User: Which surface of ribosome-binding factor A, from Hyphomicrobiales, does this 85-residue minibinder cover?

Target: MSRQHHNGGEPSQRMLRVAELVRQVMSELLARGDINDPILTSHVISVPQVRMSPDLKLATIYVMPLGGKDVKEVVQALESHKKYLRGEISQKINMKFAPEIRFRADEAFQQGARIDEILNSDKVKRDTAQPDDEADPSA

Starting binder: MKKKKGKKFSKKEKEEYKKEREKLIKIIVKIESYLYYLRQEIIKIKEDNDKNRKKYKIYYKIYQPMQEILQIIQILVKIVKKLLN

Folding the sequences together gives this model.
Amino acid sequence: MSRQHHNGGEPSQRMLRVAELVRQVMSELLARGDINDPILTSHVISVPQVRMSPDLKLATIYVMPLGGKDVKEVVQALESHKKYLRGEISQKINMKFAPEIRFRADEAFQQGARIDEILNSDKVKRDTAQPDDEADPSA
Amino acid sequence: MKKKKGKKFSKKEKEEYKKEREKLIKIIVKIESYLYYLRQEIIKIKEDNDKNRKKYKIYYKIYQPMQEILQIIQILVKIVKKLLN
Repeated sequence: MSRQHHNGGEPSQRMLRVAELVRQVMSELLARGDINDPILTSHVISVPQVRMSPDLKLATIYVMPLGGKDVKEVVQALESHKKYLRGEISQKINMKFAPEIRFRADEAFQQGARIDEILNSDKVKRDTAQPDDEADPSA
Repeated sequence: MKKKKGKKFSKKEKEEYKKEREKLIKIIVKIESYLYYLRQEIIKIKEDNDKNRKKYKIYYKIYQPMQEILQIIQILVKIVKKLLN
């Protein structure tokens, strides 16, 4: 039996499939808008990512309100409804034991998902902004 | 107090709009899945070379319009819910 251990952090296929199921259910629940909470009903909230723990007992649900406003308030509102949301997720993903859930602001969006910031870098900007207008860069 | 009679839908029309709204919700979920995969591909690009900058441009040219479409559909789903109360 192989005991190799390259890195313990790579997600298994099962972790990825469960994470996507949880993400789809959460995205659907927030799109329906049936949670009677003024913060949740007043924002358009995306669910860009879910990460499962390796034992599948914890789902970390990453969220981002449209425009990136009131992120802390949206996360707090979701946390206040976590028991209800966990029940809805459990019912829809048909797992023997529903994972615990927690909500976080979308960290990947904050690190590398500012695509406009990447495209505004000098290297990318020179590739996109200089067809024939500025064909000869000054250097 | 002035009341404007809002839009009235028959029971049959309300059921049709509820069904269409459900289709739009499923589309939201699918678009978010595609945006997630595109974001993961963008984030994986670590080397700053010409091939990877071209990948950034391609993914961004797809990502940004899809995100705008997602936002429009999400707003529409909210508006339809209010009209159906």

Model: Its two helices lie across the target's helix around Arg23 to Arg32, the loop and strand from Thr41 to Gln49, and the helix bearing Ile115 and Ile118. All structures and binding effects here are computed from modelled interfaces, not measured.

User: Binder Arg21 hydrogen-bonds to the backbone of target Arg32, Glu32 engages target Arg23, Ser27, Ser46 and Val47, and Lys78 meets the Thr41 loop. Is R21Q with E32Y and K78Q harmful or helpful?

Model: Very harmful, the predictions suggest. The mutant finds no reliable placement. Losing Glu32's salt bridge to target Arg23 may matter, but no substitution is isolated.

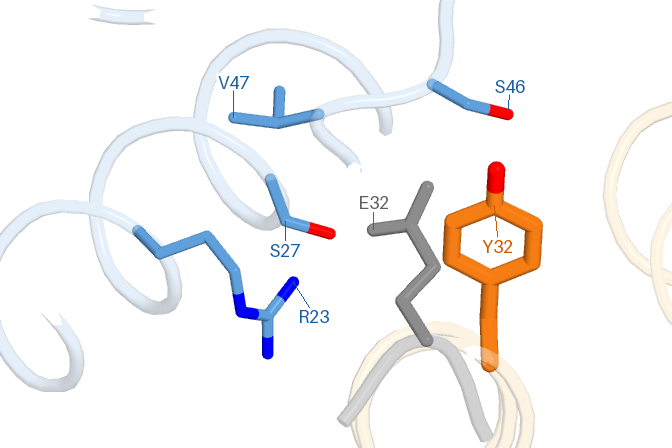
E32Y, overlaid on the earlier pose, near target Arg23, Ser27, Ser46 and Val47, with the old side chain gray, the new orange and target residues blue. In every panel, a dashed line is a polar contact in that particular model; the text goes by what most predictions agree on, which may be fewer bonds.

User: Binder Val77 grazes target Ala31. Does V77N strengthen the hold?

Model: Yes, predicted binding strengthens. Asn77 hydrogen-bonds to the Ala31 backbone, which valine's side chain cannot do, and that probably explains the gain. This mutant becomes the incumbent, the design to beat and build on.

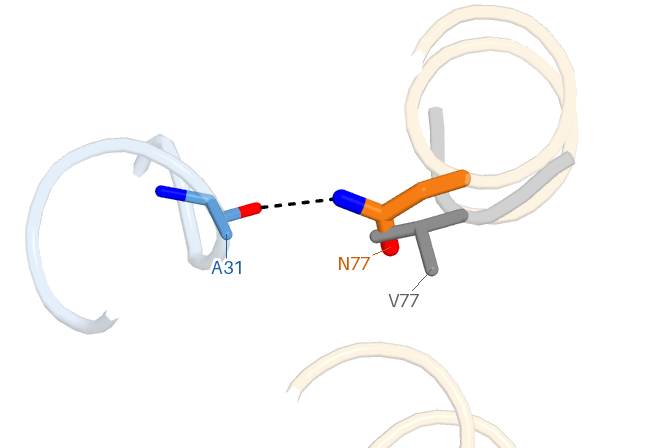
V77N beside target Ala31.

User: Binder Tyr36 rests against target Gln49, and Lys78 bonds to the backbone of target Thr41 and His43. Is Y36F with K78F favourable?

Model: Favourable in the model, so both carry forward. Phe36 meets target Ser46, Val47, Pro48 and Met64, while Phe78 covers Ser42 and Val44. Nonpolar packing seems to outweigh the lost hydrogen bonds, though the credit cannot be divided.

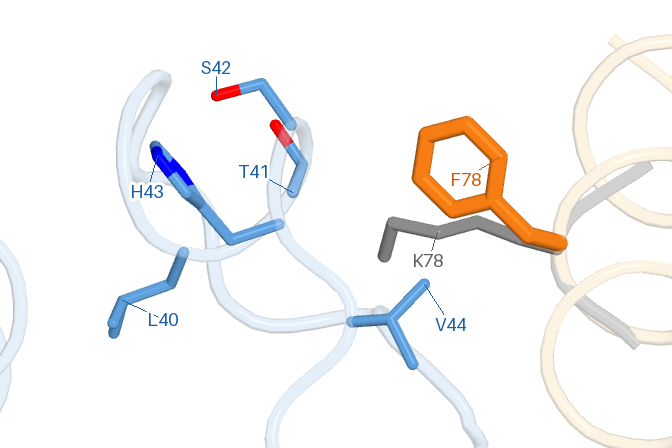
K78F beside target Leu40 through Val44.

User: Does F78Q, replacing that ring against target Ser42 and Val44, hurt or help?

Model: It is predicted to hurt. Gln78 only skims the loop, suggesting that a flexible polar chain covers it less well than a broad ring.

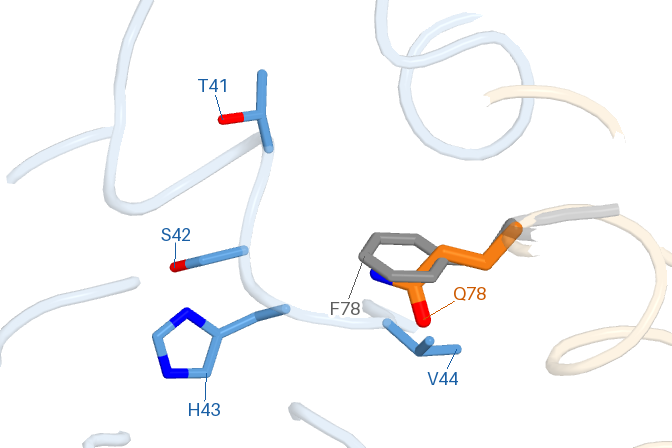
F78Q beside target Thr41 through Val44.

User: Binder Arg21 now bonds to the backbone of target Ala31 and Arg32; Ile43 has no lasting partner. Does R21S with I43V tighten binding?

Model: No, modelled binding weakens. Neither new residue keeps a contact, and the binder shifts. Serine is probably too short to reach that backbone.

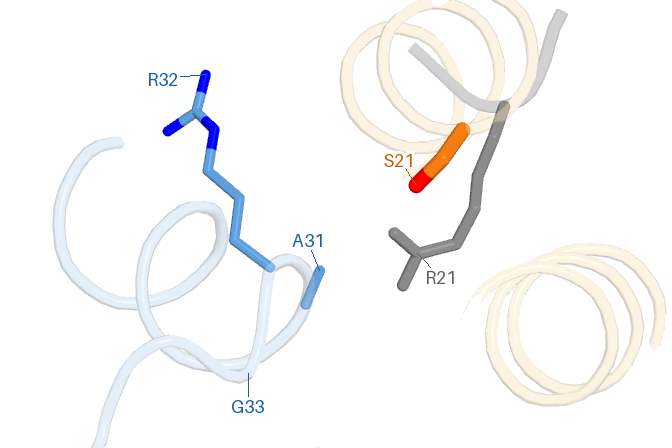
R21S near target Ala31, Arg32 and Gly33.

User: Binder Glu22 forms a salt bridge with target Arg32, and Phe78 covers Ser42 and Val44. Is E22Q with F78L favourable or unfavourable?

Model: Unfavourable, as computed. Gln22 only brushes target Arg32, and Leu78 hardly reaches Val44. Either the lost charge or the smaller side chain could be responsible.

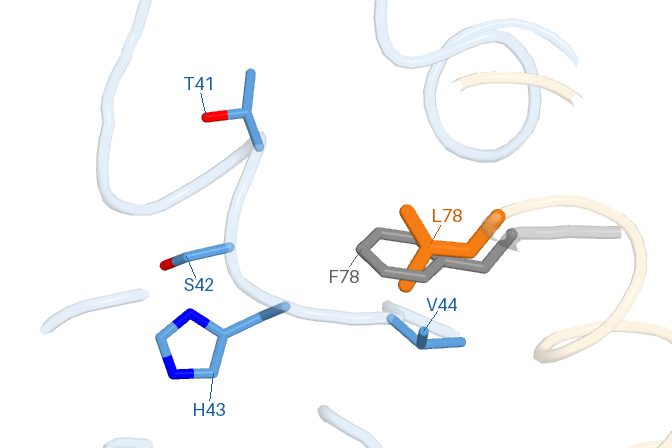
F78L beside target Thr41 through Val44.

User: Binder Tyr63 lightly touches target Phe109. Is Y63E harmful or helpful?

Model: Apparently very harmful to predicted binding. Glu63 has no steady partner, and the binder moves. A charge may suit this nonpolar neighbourhood poorly, but so slight a contact hardly explains the drop.

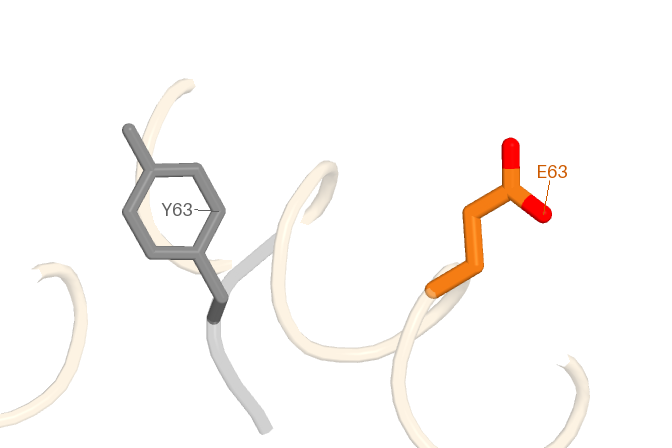
Y63E, with the old binder overlaid on the new pose and no target residue near enough to draw.

User: Binder Tyr56 leans on target Ile118 and Leu119, and Gln71 on Leu66. Does Y56M with Q71Y improve the grip?

Model: No, predicted binding gets much weaker. Tyr71 still meets target Leu66, but Met56 loses contact and the pose changes. The ring at 56 may anchor this end, though Q71Y could contribute.

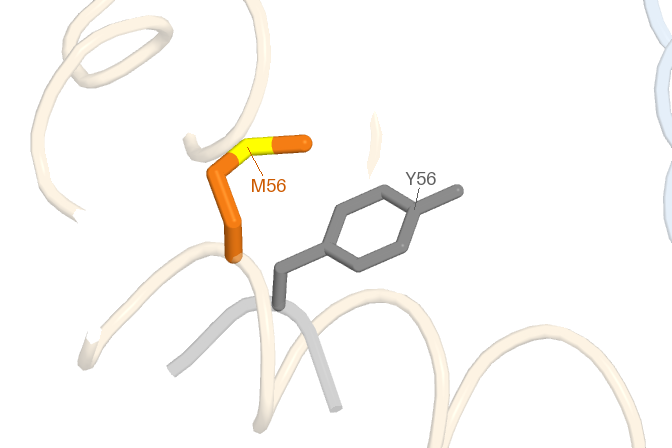
Y56M, with the old binder overlaid on the new pose and no target residue near enough to draw.

User: Binder Arg21 holds the backbone at target Ala31 and Arg32, and Phe78 covers Ser42 and Val44. How would you rate R21D with F78L?

Model: Strongly unfavourable, by prediction. Asp21 loses contact, and Leu78 keeps only target Val44. Short, acidic aspartate cannot donate arginine's hydrogen bonds, a plausible part of the cost.

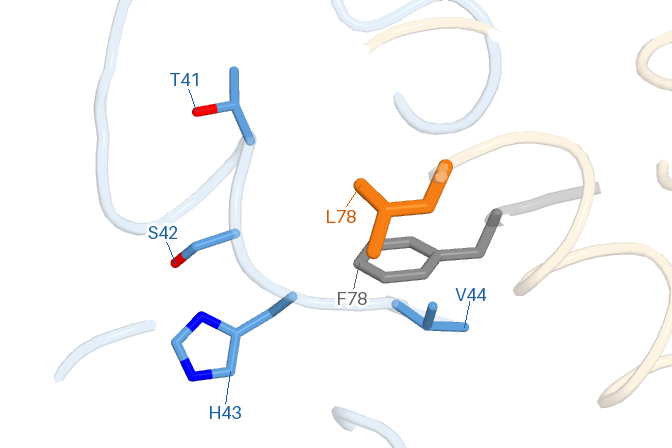
F78L near target Thr41, Ser42, His43 and Val44.

User: Binder Glu22 pairs with target Arg32, Lys46 has no regular partner, and Phe78 lies on Ser42 and Val44. Do E22D, K46E and F78L together harm or help?

Model: They do considerable harm in the model. Asp22 keeps the salt bridge, Glu46 stays unpaired, Leu78 meets only target Val44, and the binder shifts. Leucine is suspect again, but is never tested alone.

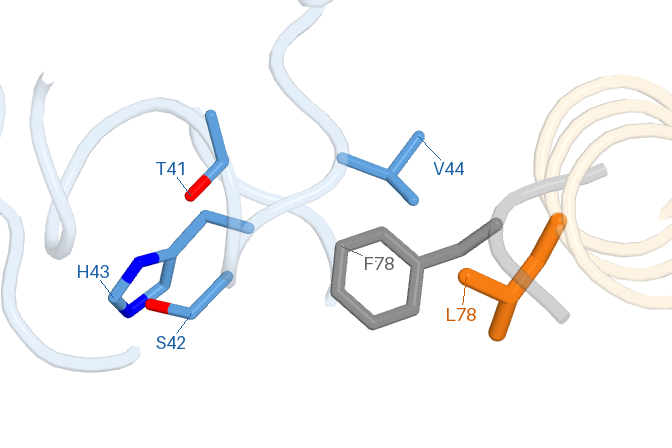
F78L alongside target residues Thr41 to Val44.

User: Binder Glu32 pairs with target Arg23 and hydrogen-bonds to Ser27 and Ser46. Does E32W strengthen binding?

Model: No, it is expected to weaken greatly, and no dependable pose emerges. As with the earlier tyrosine, a bulky ring probably crowds this polar site while removing the charge that complements target Arg23.

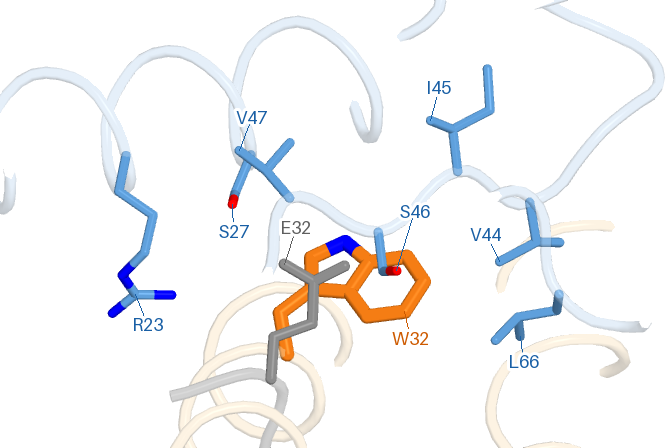
E32W near target Arg23, Ser27, Val44 through Val47, and Leu66.

User: Binder Ile43 lacks a partner, Tyr60 touches target Ile115, and Lys81 meets target Gly33 and Asp34. Are I43E, Y60K and K81R favourable together?

Model: Favourable, the model says, making this the incumbent. Glu43 forms a salt bridge with target Arg51, Lys60 lies along Ile115 and Leu119, and Arg81 trades the Asp34 salt bridge for a hydrogen bond to the Thr41 backbone. Any of these might drive the gain.

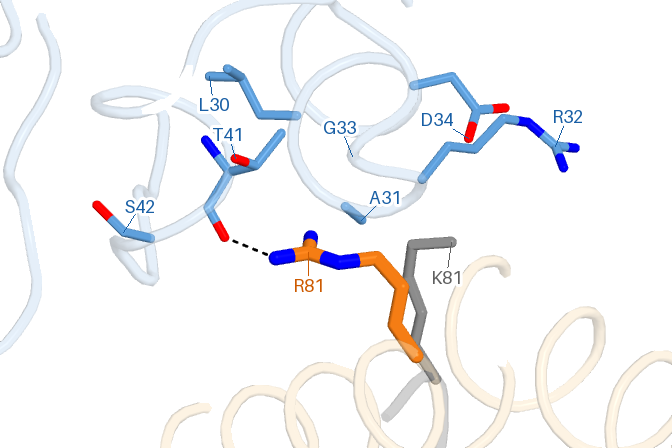
K81R among target Leu30 through Asp34, Thr41 and Ser42.

User: Binder Glu22 pairs with target Arg32, and Tyr63 now rests on Phe109 and Ile115. Is E22D with Y63F harmful or helpful?

Model: Harmful, going by the predictions. Asp22 loses its partner, Phe63 keeps only target Ile115, and binder Arg21 loses its backbone bonds. Aspartate kept the salt bridge earlier, so shorter reach is at best a partial explanation.

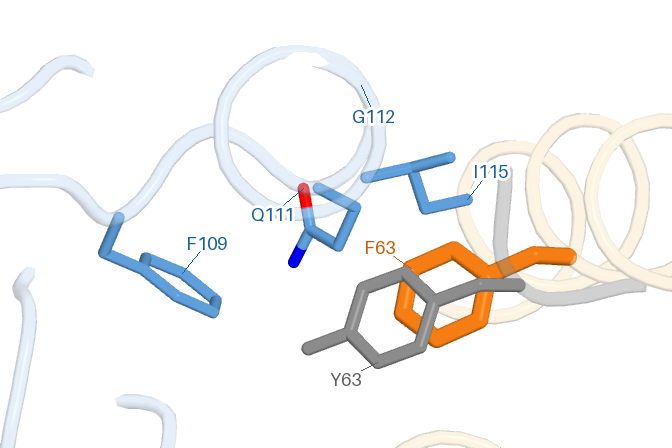
Y63F near target Phe109, Gln111, Gly112 and Ile115.

User: Binder Ile25 sits against target Glu28, Ala31 and Arg32; Glu68 makes no lasting contact. Does I25V with E68I strengthen the hold?

Model: No, predicted binding stays roughly level, and the incumbent stands. Val25 keeps the same partners and Ile68 gains none, so a smaller branched side chain seems adequate at 25.

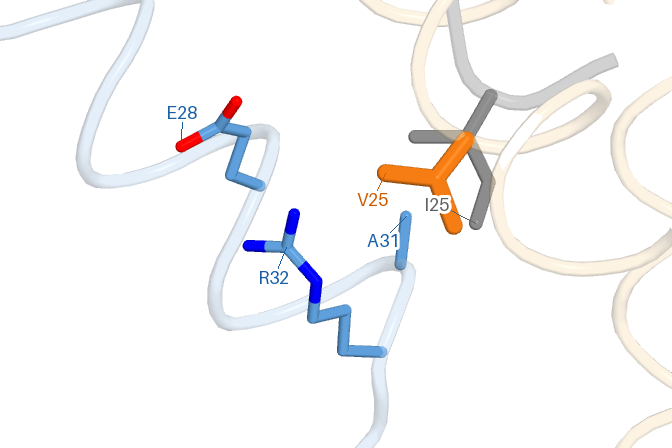
I25V beside target Glu28, Ala31 and Arg32.

User: Binder Asp50 has no steady partner, and Tyr56 meets target Ile118 and Leu119. Is D50K with Y56R favourable or unfavourable?

Model: Highly unfavourable, as modelled. Neither new residue holds the target, and the binder moves. This echoes the methionine mutant and suggests the patch prefers tyrosine, though neither test isolates position 56.

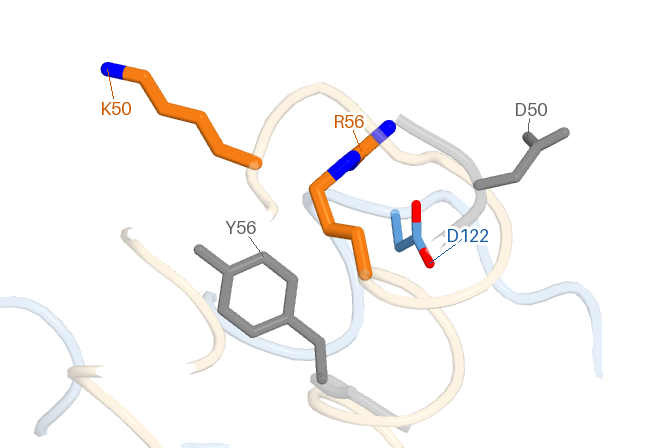
Y56R and D50K near target Asp122, with the old binder overlaid on the new pose.

User: Binder Arg21 bonds to the backbone of target Ala31 and Arg32, while Asp48 has no regular contact. Does R21F with D48Y hurt or help?

Model: It appears to hurt predicted binding. Phe21 touches target Arg32 but cannot donate those hydrogen bonds, a likely cost. Tyr48 finds no partner, and the pose shifts.

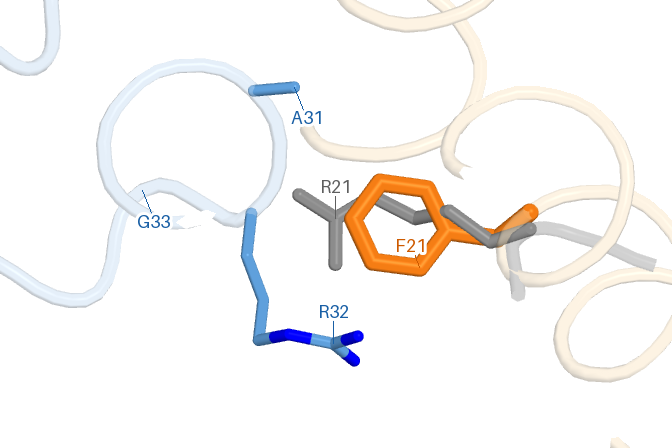
R21F near target Ala31, Arg32 and Gly33.

User: Which design comes out best overall?

Model: The one carrying Y36F, I43E, Y60K, V77N, K78F and K81R. It is predicted to bind far better than the start, with a confidently modelled interface.

Final binder: MKKKKGKKFSKKEKEEYKKEREKLIKIIVKIESYLFYLRQEIEKIKEDNDKNRKKYKIYKKIYQPMQEILQIIQILNFIVRKLLN

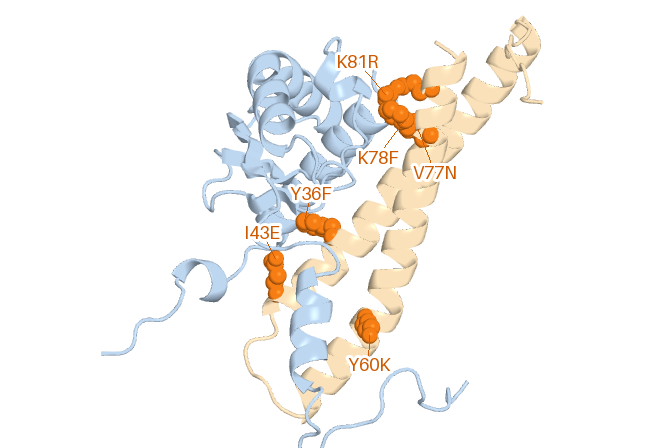
The final complex, with the target pale blue, the binder pale orange and side chains that differ from the start as orange spheres.

User: What does this target want from a binder?

Model: The predictions favour glutamate at binder position 32, facing target Arg23, and hydrogen-bond donors for the target backbone at Ala31 and Arg32, namely Asn77 and a long Arg21. They also favour rings on nonpolar patches: Phe78 on target Val44, Tyr56 on Ile118 and Leu119, and Tyr63 by Phe109. Position 25 accepts isoleucine or valine.

The support for Arg21 and Tyr56 comes only from combined substitutions. So does that for Phe36, Lys60 and Arg81, and for Glu22 and Glu43 opposite target Arg32 and Arg51.

The predictions argue against bulky aromatics at 32, glutamate at 63, glutamine and probably leucine at 78, and giving up Arg21 or Tyr56.